# A nanobody against antibiotic biosynthesis monooxygenase

The starting design is a 126-residue nanobody (VHH) that sits against a largely helical patch of its target, an antibiotic biosynthesis monooxygenase from Pseudomonadota.

Starting design: QVQLVESGGGLVQPGGSLRLSCAASGFTSEIFANYDLGWFRQAPGQGLEAVAAIDGEDGNIYYADSVKGRFTISRDNSKNTLYLQMNSLRAEDTAVYYCAAKEQSYGGGQPSRTYWGQGTLVTVSS

Target: MTSKVLTVVAQLTAKPGQEEELGRRLRNMIPPTRVEKGCINYDLHRSNDDPATWMFYENWESKEDLDAHIAAQHFTDFQKVKDEVLAKEMVVQYFSPIKGD

Structure prediction before any mutation:
Amino acid sequence: MTSKVLTVVAQLTAKPGQEEELGRRLRNMIPPTRVEKGCINYDLHRSNDDPATWMFYENWESKEDLDAHIAAQHFTDFQKVKDEVLAKEMVVQYFSPIKGD
Amino acid sequence: QVQLVESGGGLVQPGGSLRLSCAASGFTSEIFANYDLGWFRQAPGQGLEAVAAIDGEDGNIYYADSVKGRFTISRDNSKNTLYLQMNSLRAEDTAVYYCAAKEQSYGGGQPSRTYWGQGTLVTVSS
């Protein structure tokens, strides 16, 4: 079976006063994630309207590769202490690329 | 095709040091300086763990908590080589170590792939 690309948009909102610290921690995840098997891109963005809002735009070669990323130590280490910097639960949305035929 | 060859593994006593090297060759479209690079390890019966990573021109560095203060990742772009200096080695550092490289995306276009070396074994044992 051929793998199907999975698109992820993940929004993270910093606690007041933790906007830059959240950004620093999110940047720290970029290097190990980008070299993971199946990572197509892992791009961090910051909202132009709200400096507390950060967003990852990601594409993965398969759901299996995304599942491996979610289980990876660098991701789970962030999750263990996320309440120090996040104001609310991360909002994660999944998309499928629309192919041309 | 990009090729990565690890070297420098071996048997070392606890508290000892090793320096791993990863020589890269075969570039066609991007120079080595633009690649995101990382060291991963796999201990027997365990999955891959990212040990350290350094992104392309931004130079942002990641270390796993288990190696902070003991391991140092570095790159020499003039030699197309990635290094991992491992100090104060412990038995739990025993693993096969792999280097990985991924060409940075230019935004839009083809997905880039991750290239992997074949690994070098590090054994920390009395």
């Amino acid at each position: 079976m051929t793998s199907k690309v999975l698109t992820v948009v993940a929004q993270l909102t910093a606690k007041p006063g933790q906007e830059e610290e959240l950004g620093r921690r999110l940047r720290n995840m970029i290097p190990p994630t980008r070299v993971e098997k199946g990572c197509i891109n892992y791009d961090l963005h910051r909202s132009n309207d709200d400096p507390a809002t950060w967003m990852f735009y990601e594409n993965w070669e398969s759901k299996e590769d995304l599942d491996a990323h979610i289980a990876a130590q660098h991701f789970t280490d962030f999750q263990k202490v996320k309440d120090e910097v996040l104001a609310k639960e991360m909002v994660v949305q999944y998309f499928s690329p629309i192919k041309g035929d | 095709q990009v090729q990565l060859v690890e070297s420098g593994g071996g048997l070392v006593q606890p508290g000892g040091s090793l320096r791993l090297s990863c020589a890269a060759s075969g570039f066609t479209s991007e120079i080595f300086a633009n690649y995101d690079l990382g060291w991963f390890r796999q201990a027997p019966g365990q999955g891959l763990e990212a040990v350290a990573a350094i992104d392309g021109e931004d130079g942002n560095i990641y270390y796993a908590d288990s190696v902070k203060g003991r391991f140092t990742i570095s790159r020499d772009n003039s030699k197309n080589t990635l290094y991992l200096q491992m100090n104060s080695l412990r038995a739990e550092d025993t693993a096969v170590y792999y280097c990985a490289a991924k060409e940075q995306s230019y935004g839009g276009g083809q997905p880039s792939r991750t290239y992997w070396g074949q690994g070098t074994l590090v054994t920390v044992s009395s």

Residues are numbered sequentially along each chain, not by an antibody scheme. In the binder's CDR2, Ala53, Asp55, Asn60 and Tyr62 gather around target Pro31 and Pro32. Asp36 of CDR1 rests against target Arg34, and framework Phe40 against target Val35. From CDR3, Lys102 and Thr114 hydrogen-bond to the target backbone, while Pro111 lies on target Ile40.

All structures and outcomes here come from computational prediction of the interface, not from measurement. Each variant makes its replacements in the current lead, which is initially the starting design.

## 1. Asp36Lys and Ala53Arg

Binder Asp36 lies against target Arg34, and binder Ala53 against target Pro31 and Pro32. With both made basic, the variant probably binds far less strongly, according to the prediction.

No reliable pose emerges. Lysine may repel the target arginine, and a long side chain may not fit against the prolines, but the two effects cannot be separated.

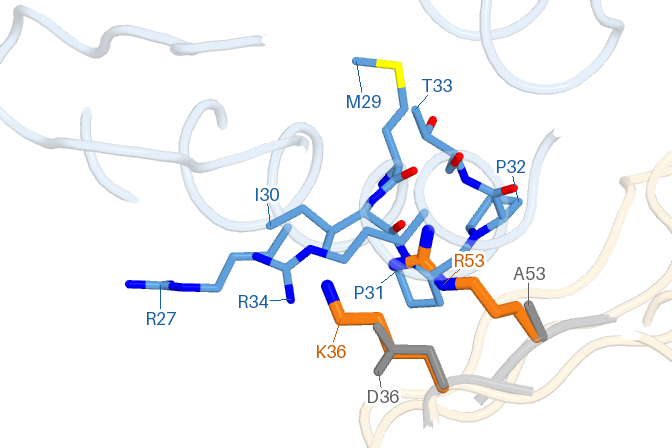
Ala53Arg and Asp36Lys laid onto the earlier pose near target Pro31, Pro32 and Arg34, with old side chains gray, new ones orange and target residues blue. Throughout, dashed lines are the polar contacts of just the one model drawn; the discussion ignores those that don't recur across predictions.

## 2. Ala53Leu and Tyr62Leu

Leucine replaces both Ala53, on the target's proline pair, and Tyr62, which touches target Asn28, Pro32 and His74. One would expect this variant to bind much more weakly than the current lead.

The binder cannot be placed with confidence. Leucine could crowd the space that alanine fills, or fail to reproduce the flat ring that tyrosine offers to proline.

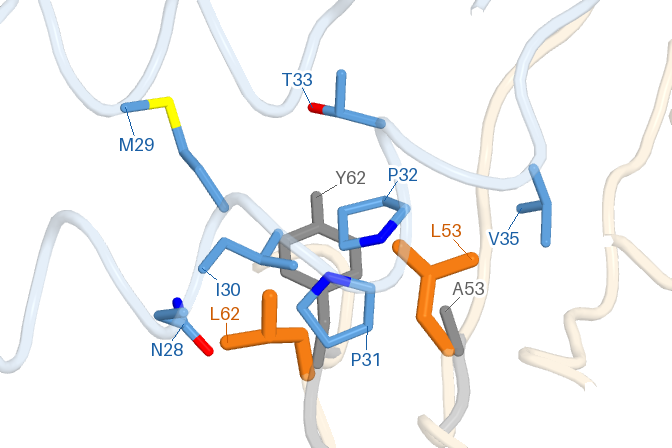
Tyr62Leu and Ala53Leu laid onto the earlier pose beside target Asn28, Pro31 and Pro32.

## 3. Gln104Arg

Gln104, in CDR3, has no consistent contact with the target. Arginine here is expected to strengthen the complex, and the variant becomes the current lead.

The new side chain lies near target Arg34, a like-charge pairing that does not explain the gain. However, binder Glu57 now forms a salt bridge with that same target arginine, so the benefit may be indirect.

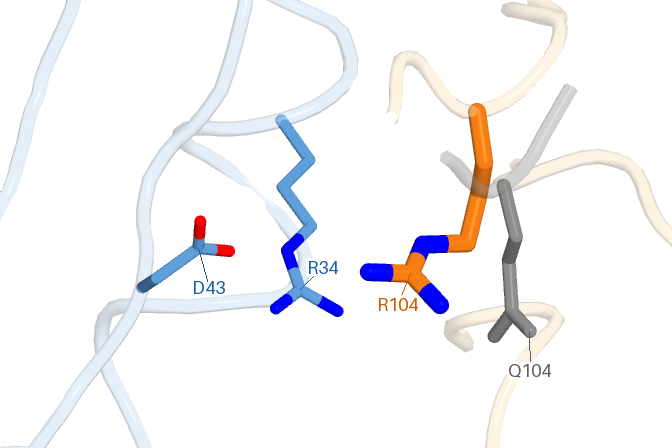
Gln104Arg with target Arg34 and Asp43.

## 4. Ile61Leu and Tyr62Arg

Binder Ile61 grazes target Asn28 and Pro31, while its neighbour Tyr62 now covers those two as well as target Pro32 and His74. The prediction is that replacing both weakens binding greatly.

The complex has no dependable pose. Trading a well-packed ring for a flexible, charged chain is a plausible cause, although Ile61Leu may contribute.

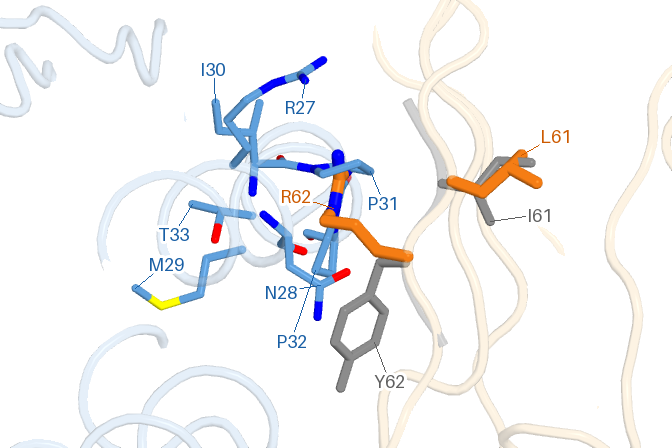
Tyr62Arg and Ile61Leu laid onto the earlier pose near target Asn28, Pro31 and Pro32.

## 5. Asp55Pro and Gly108Asn

In the current lead, Asp55 forms a salt bridge with target Arg34, and Gly108 brushes target Tyr57 and Asn59. The variant's predicted engagement with the target fades.

Neither new residue holds a contact. Binder Asp36 and Glu57 also lose target Arg34, and binder Tyr62 loses target Asn28. Proline removes a charge and restricts the backbone, which may unsettle CDR2, though its effect is not isolated.

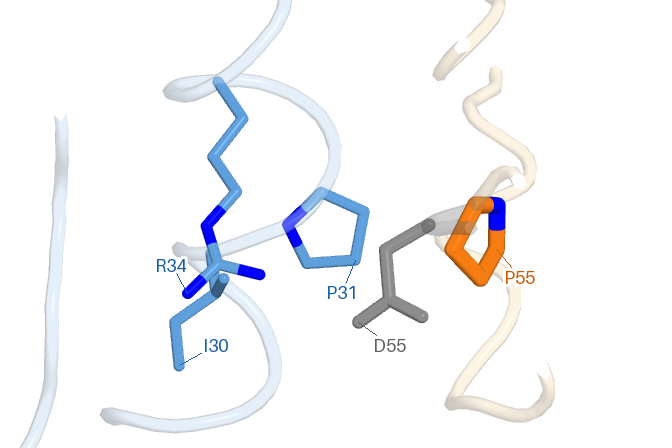
Asp55Pro with target Ile30, Pro31 and Arg34.

## 6. Tyr62His and Arg104Tyr

Binder Tyr62 spans the target prolines, Asn28 and His74, and binder Arg104 sits near target Arg34. For this binder, the two replacements are predicted to hinder binding severely.

No trustworthy arrangement is found. Histidine is aromatic but smaller and more polar, so it may cover the prolines poorly. Removing Arg104 may also forfeit the gain of variant 3.

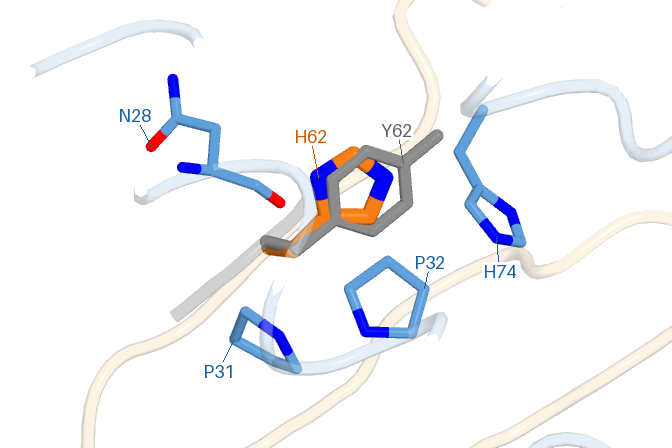
Tyr62His with target Asn28, Pro31, Pro32 and His74.

## 7. Asp55Trp and Pro111Lys

Binder Asp55 pairs with target Arg34, while binder Pro111 lightly touches target Ile40 and Glu61. The variant is predicted to bind far less strongly.

Its position on the target is uncertain. Tryptophan puts bulk where a small acid meets the arginine, and losing proline may loosen CDR3. Either could be responsible.

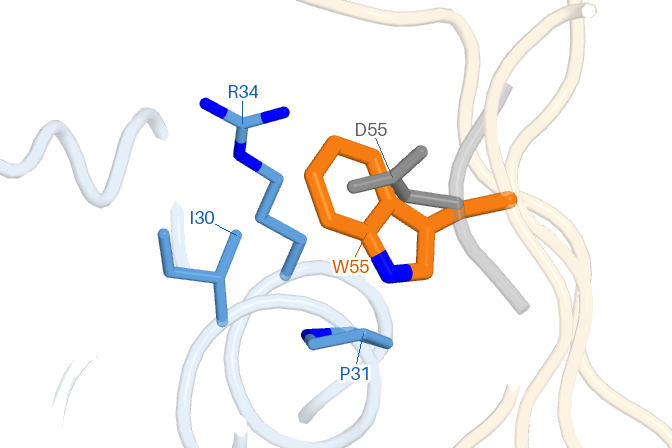
Asp55Trp with target Ile30, Pro31 and Arg34.

## 8. Glu57Tyr

Tyrosine replaces binder Glu57, a salt-bridge partner of target Arg34. One would expect this variant to bind more weakly than the current lead.

The tyrosine finds no lasting contact. As a single replacement, this is fairly direct evidence that the charge pair contributes to the modelled interface.

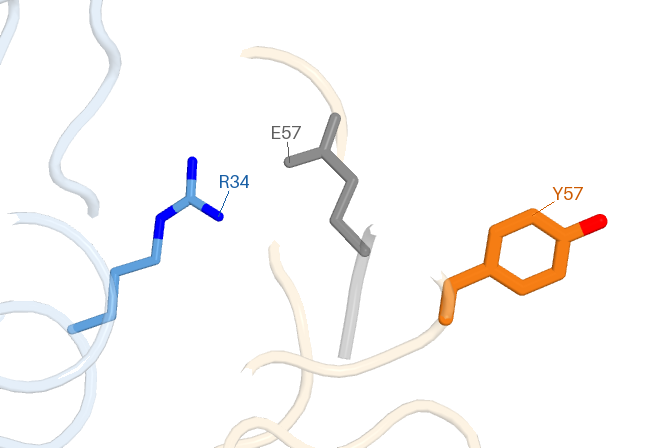
Glu57Tyr with target Arg34.

## 9. Asp36Glu and Ile54Val

Binder Asp36 rests on target Arg34, and binder Ile54 just reaches target Pro31. These conservative replacements are expected to weaken the complex.

Glu36 keeps the packing and adds a salt bridge to target Arg34, while Val54 still skims the proline. The contacts do not explain the loss, and they show that an extra salt bridge need not improve a design.

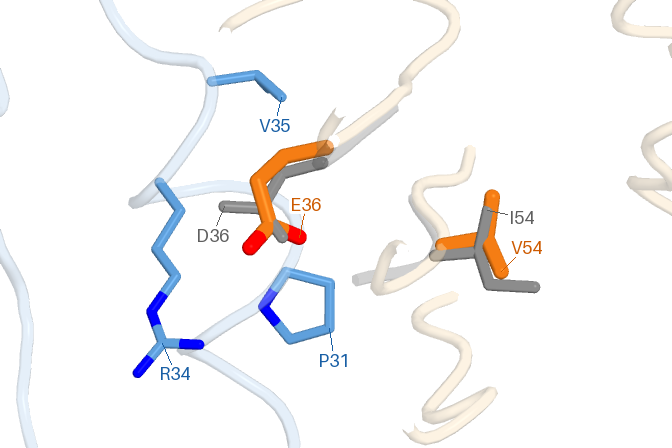
Asp36Glu and Ile54Val with target Pro31, Arg34 and Val35.

## 10. Leu37Ile and Tyr62Gln

Binder Leu37 makes marginal contact with target Val35, and binder Tyr62 lies across the proline patch. The computed outcome is that the pair of replacements weakens binding sharply.

No convincing pose results. Glutamine can hydrogen-bond but has no ring. Leucine, arginine, histidine and glutamine at position 62 all accompany large losses, which suggests a need for tyrosine's broad face, although each comes with a second replacement.

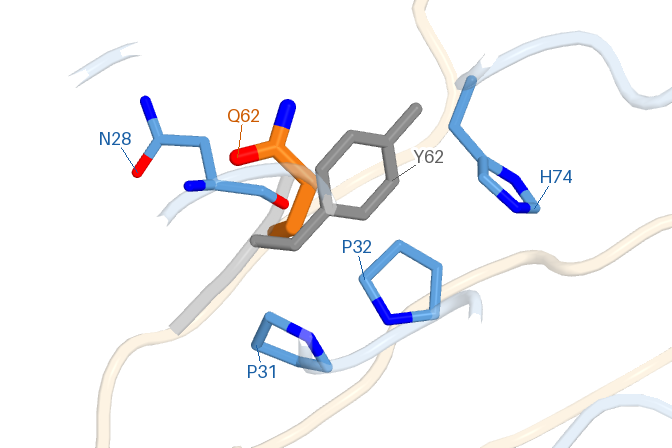
Tyr62Gln with target Asn28, Pro31, Pro32 and His74.

## 11. Asp36Arg and Ser105Val

Binder Asp36 contacts target Arg34, and binder Ser105 hydrogen-bonds to the backbone of target Ile40. The variant's modelled engagement falls steeply.

The prediction does not settle on a pose. As in variant 1, a positive charge at position 36 may repel the target arginine. Valine also lacks serine's hydrogen-bonding hydroxyl.

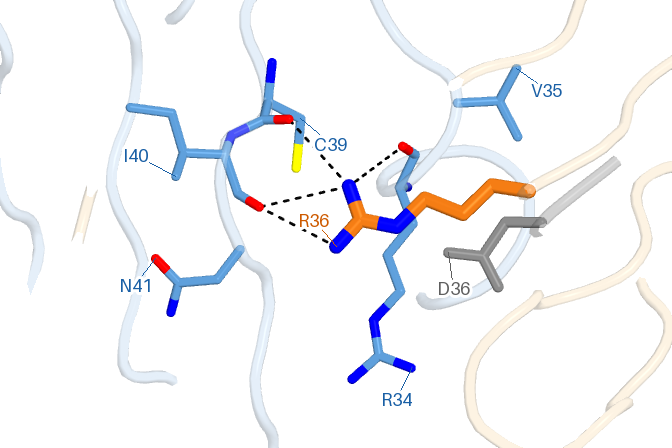
Asp36Arg with target Arg34, Val35 and Ile40.

## 12. Gly108Leu and Gly109Tyr

Both CDR3 glycines only skim the surface, Gly108 at target Tyr57 and Asn59, and Gly109 at target Ile40 and Asn59. Giving them side chains is predicted to help binding, and both replacements join Arg104 in the current lead.

Leu108 packs against target Asn59 and Pro97, while Tyr109 lightly meets target Pro97 and Lys99. Together they probably cover surface that glycine leaves exposed.

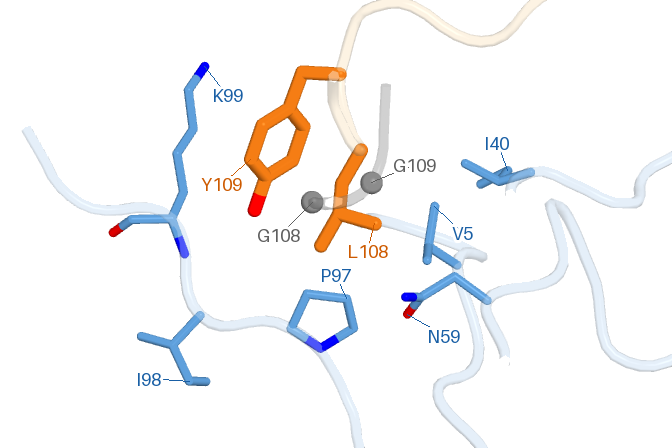
Gly108Leu and Gly109Tyr with target Asn59, Pro97 and Lys99.

## 13. Ile61Gly and Ser112Ala

Binder Ile61 grazes target Asn28 and Pro31, and binder Ser112 grazes target Glu61. This variant is predicted to bind much less strongly.

Gly61 keeps only a faint contact with target Asn28, and Ala112 touches much as serine does. Binder Glu57 loses its salt bridge to target Arg34. One possibility is that isoleucine braces CDR2 and glycine lets it shift, though Ser112Ala cannot be excluded.

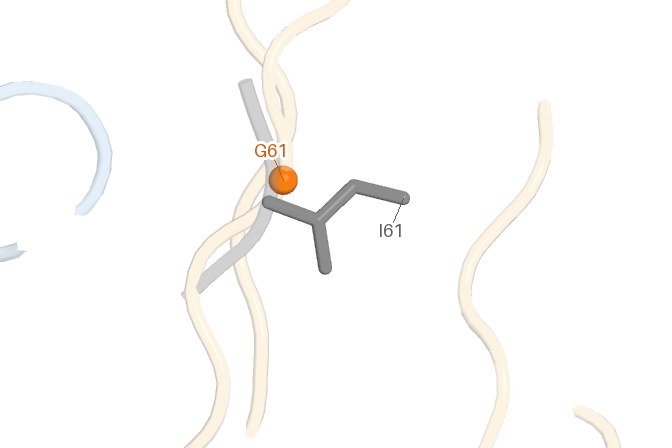
Ile61Gly, with no target residue close enough to be drawn.

## 14. Glu103Arg and Tyr106Glu

Neither Glu103 nor Tyr106, both in CDR3, keeps a contact with the target. One would expect the variant to bind more tightly than the current lead, and both replacements are carried forward.

The new residues make no steady contact either, so the contacts leave the gain unexplained. A change in loop shape or charge distribution is possible.

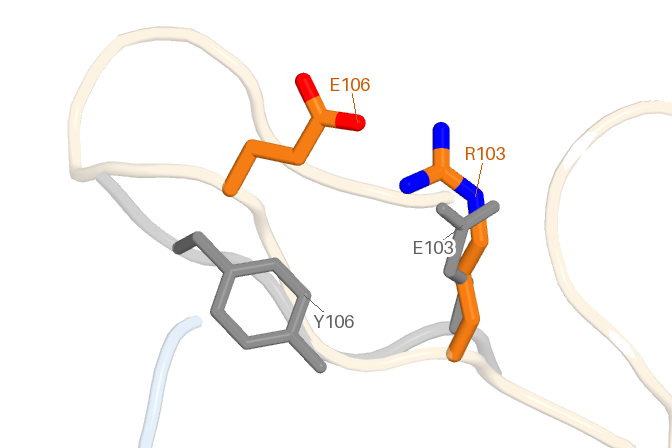
Glu103Arg and Tyr106Glu, with no target residue near enough to show.

## 15. Pro111Arg and Ser112Val

Binder Pro111 lies against target Glu61, which binder Ser112 only brushes. The replacements are expected to leave the complex about as strong, and the current lead stays.

Arg111 keeps the packing and adds a salt bridge to target Glu61, while Val112 remains peripheral. Binder Lys102 gains a hydrogen bond to the backbone of target Glu36. The cost of desolvating charges or freeing the loop may offset these additions.

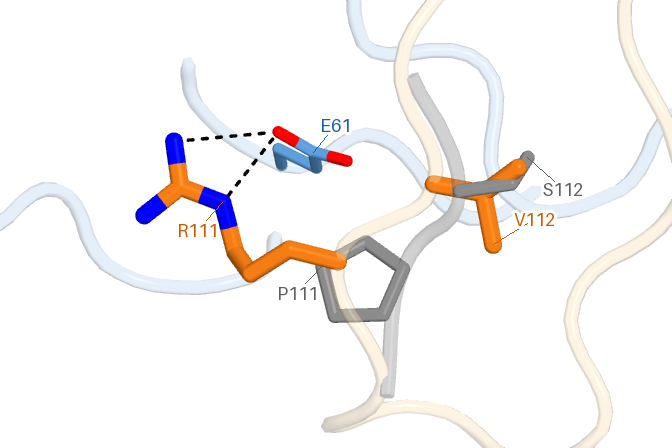
Pro111Arg and Ser112Val with target Glu61.

## 16. Ile31Thr and Arg113Pro

Ile31 in CDR1 and Arg113 in CDR3 both lack a regular target partner. The prediction is that replacing them leaves binding essentially unchanged, and the variant is not carried forward.

Thr31 and Pro113 find no partner either, which probably explains why they are tolerated.

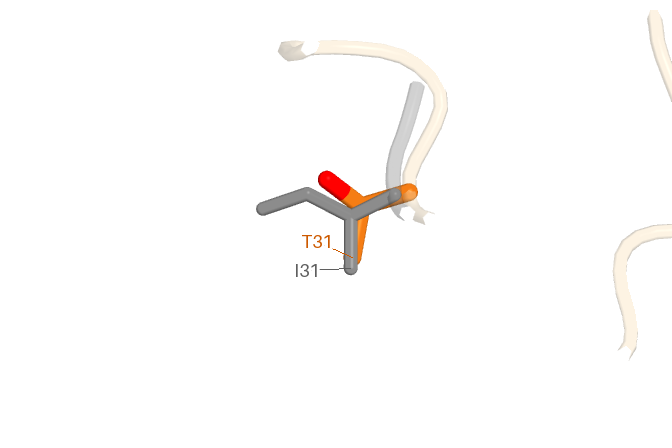
Ile31Thr, with no target residue within drawing range.

## 17. Glu57Trp and Lys102Tyr

Binder Glu57 bridges to target Arg34 and lies near the like charge of target Asp43. Binder Lys102 rests on target Val35 and Cys39. With both made aromatic, predicted engagement drops greatly, and the current lead stays.

The binder adopts a different pose. Trp57 holds no contact, while Tyr102 packs against target Arg34 and Asp43 and hydrogen-bonds to the latter. These contacts apparently do not compensate for losing the earlier arrangement.

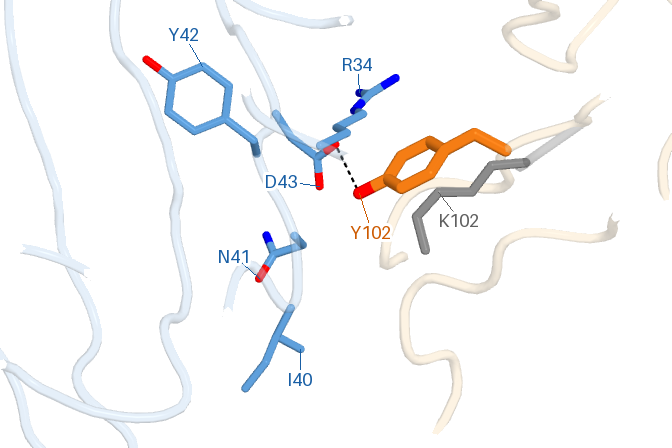
Lys102Tyr, with the old binder laid onto the new pose, near target Arg34 and Asp43.

## The resulting design

Variant 14 is the best overall and is predicted to bind far better than the start, with a confidently modelled interface. It carries Glu103Arg, Gln104Arg, Tyr106Glu, Gly108Leu and Gly109Tyr.

Final design: QVQLVESGGGLVQPGGSLRLSCAASGFTSEIFANYDLGWFRQAPGQGLEAVAAIDGEDGNIYYADSVKGRFTISRDNSKNTLYLQMNSLRAEDTAVYYCAAKRRSEGLYQPSRTYWGQGTLVTVSS

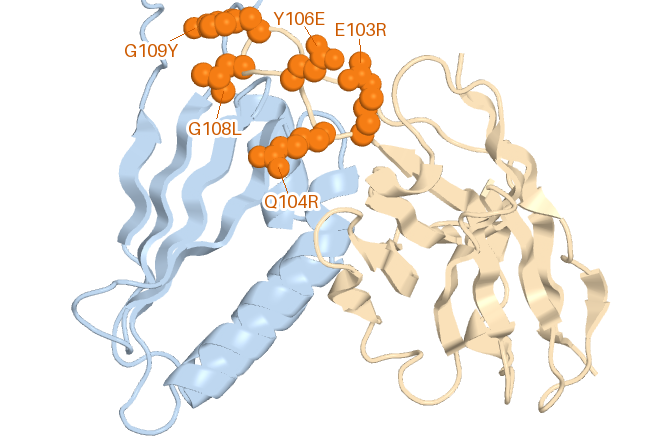
The whole final complex, with the target pale blue, the binder pale orange and side chains that differ from the start as orange spheres.

## What this target wants from a binder

The predictions favor a close fit over target Pro31 and Pro32, with a small residue at binder position 53 and tyrosine at 62, perhaps supported by Ile61. Around target Arg34 and the neighbouring helix surface, they favor the binder's acids Asp36, Asp55 and Glu57. Of these, only Glu57, which supplies the final salt bridge, is tested alone. Binder Phe40 and Lys102 cover target Val35.

The predicted gains all come from CDR3. They involve arginine at 104, the unexplained pairing of Arg103 and Glu106, and large side chains at 108 and 109. In the final complex, Leu108 lies on target Asn59 and Pro97, and Tyr109 on target Lys99.

The predictions disfavor variants with a positive charge at binder position 36, bulk at 53, proline or tryptophan at 55, aromatics at 57, glycine at 61 or any tested substitute for Tyr62, though most of this evidence comes from paired replacements. Added salt bridges do not reliably help. The favored approach is to preserve the CDR2 packing and the acidic group while extending the surface that CDR3 covers.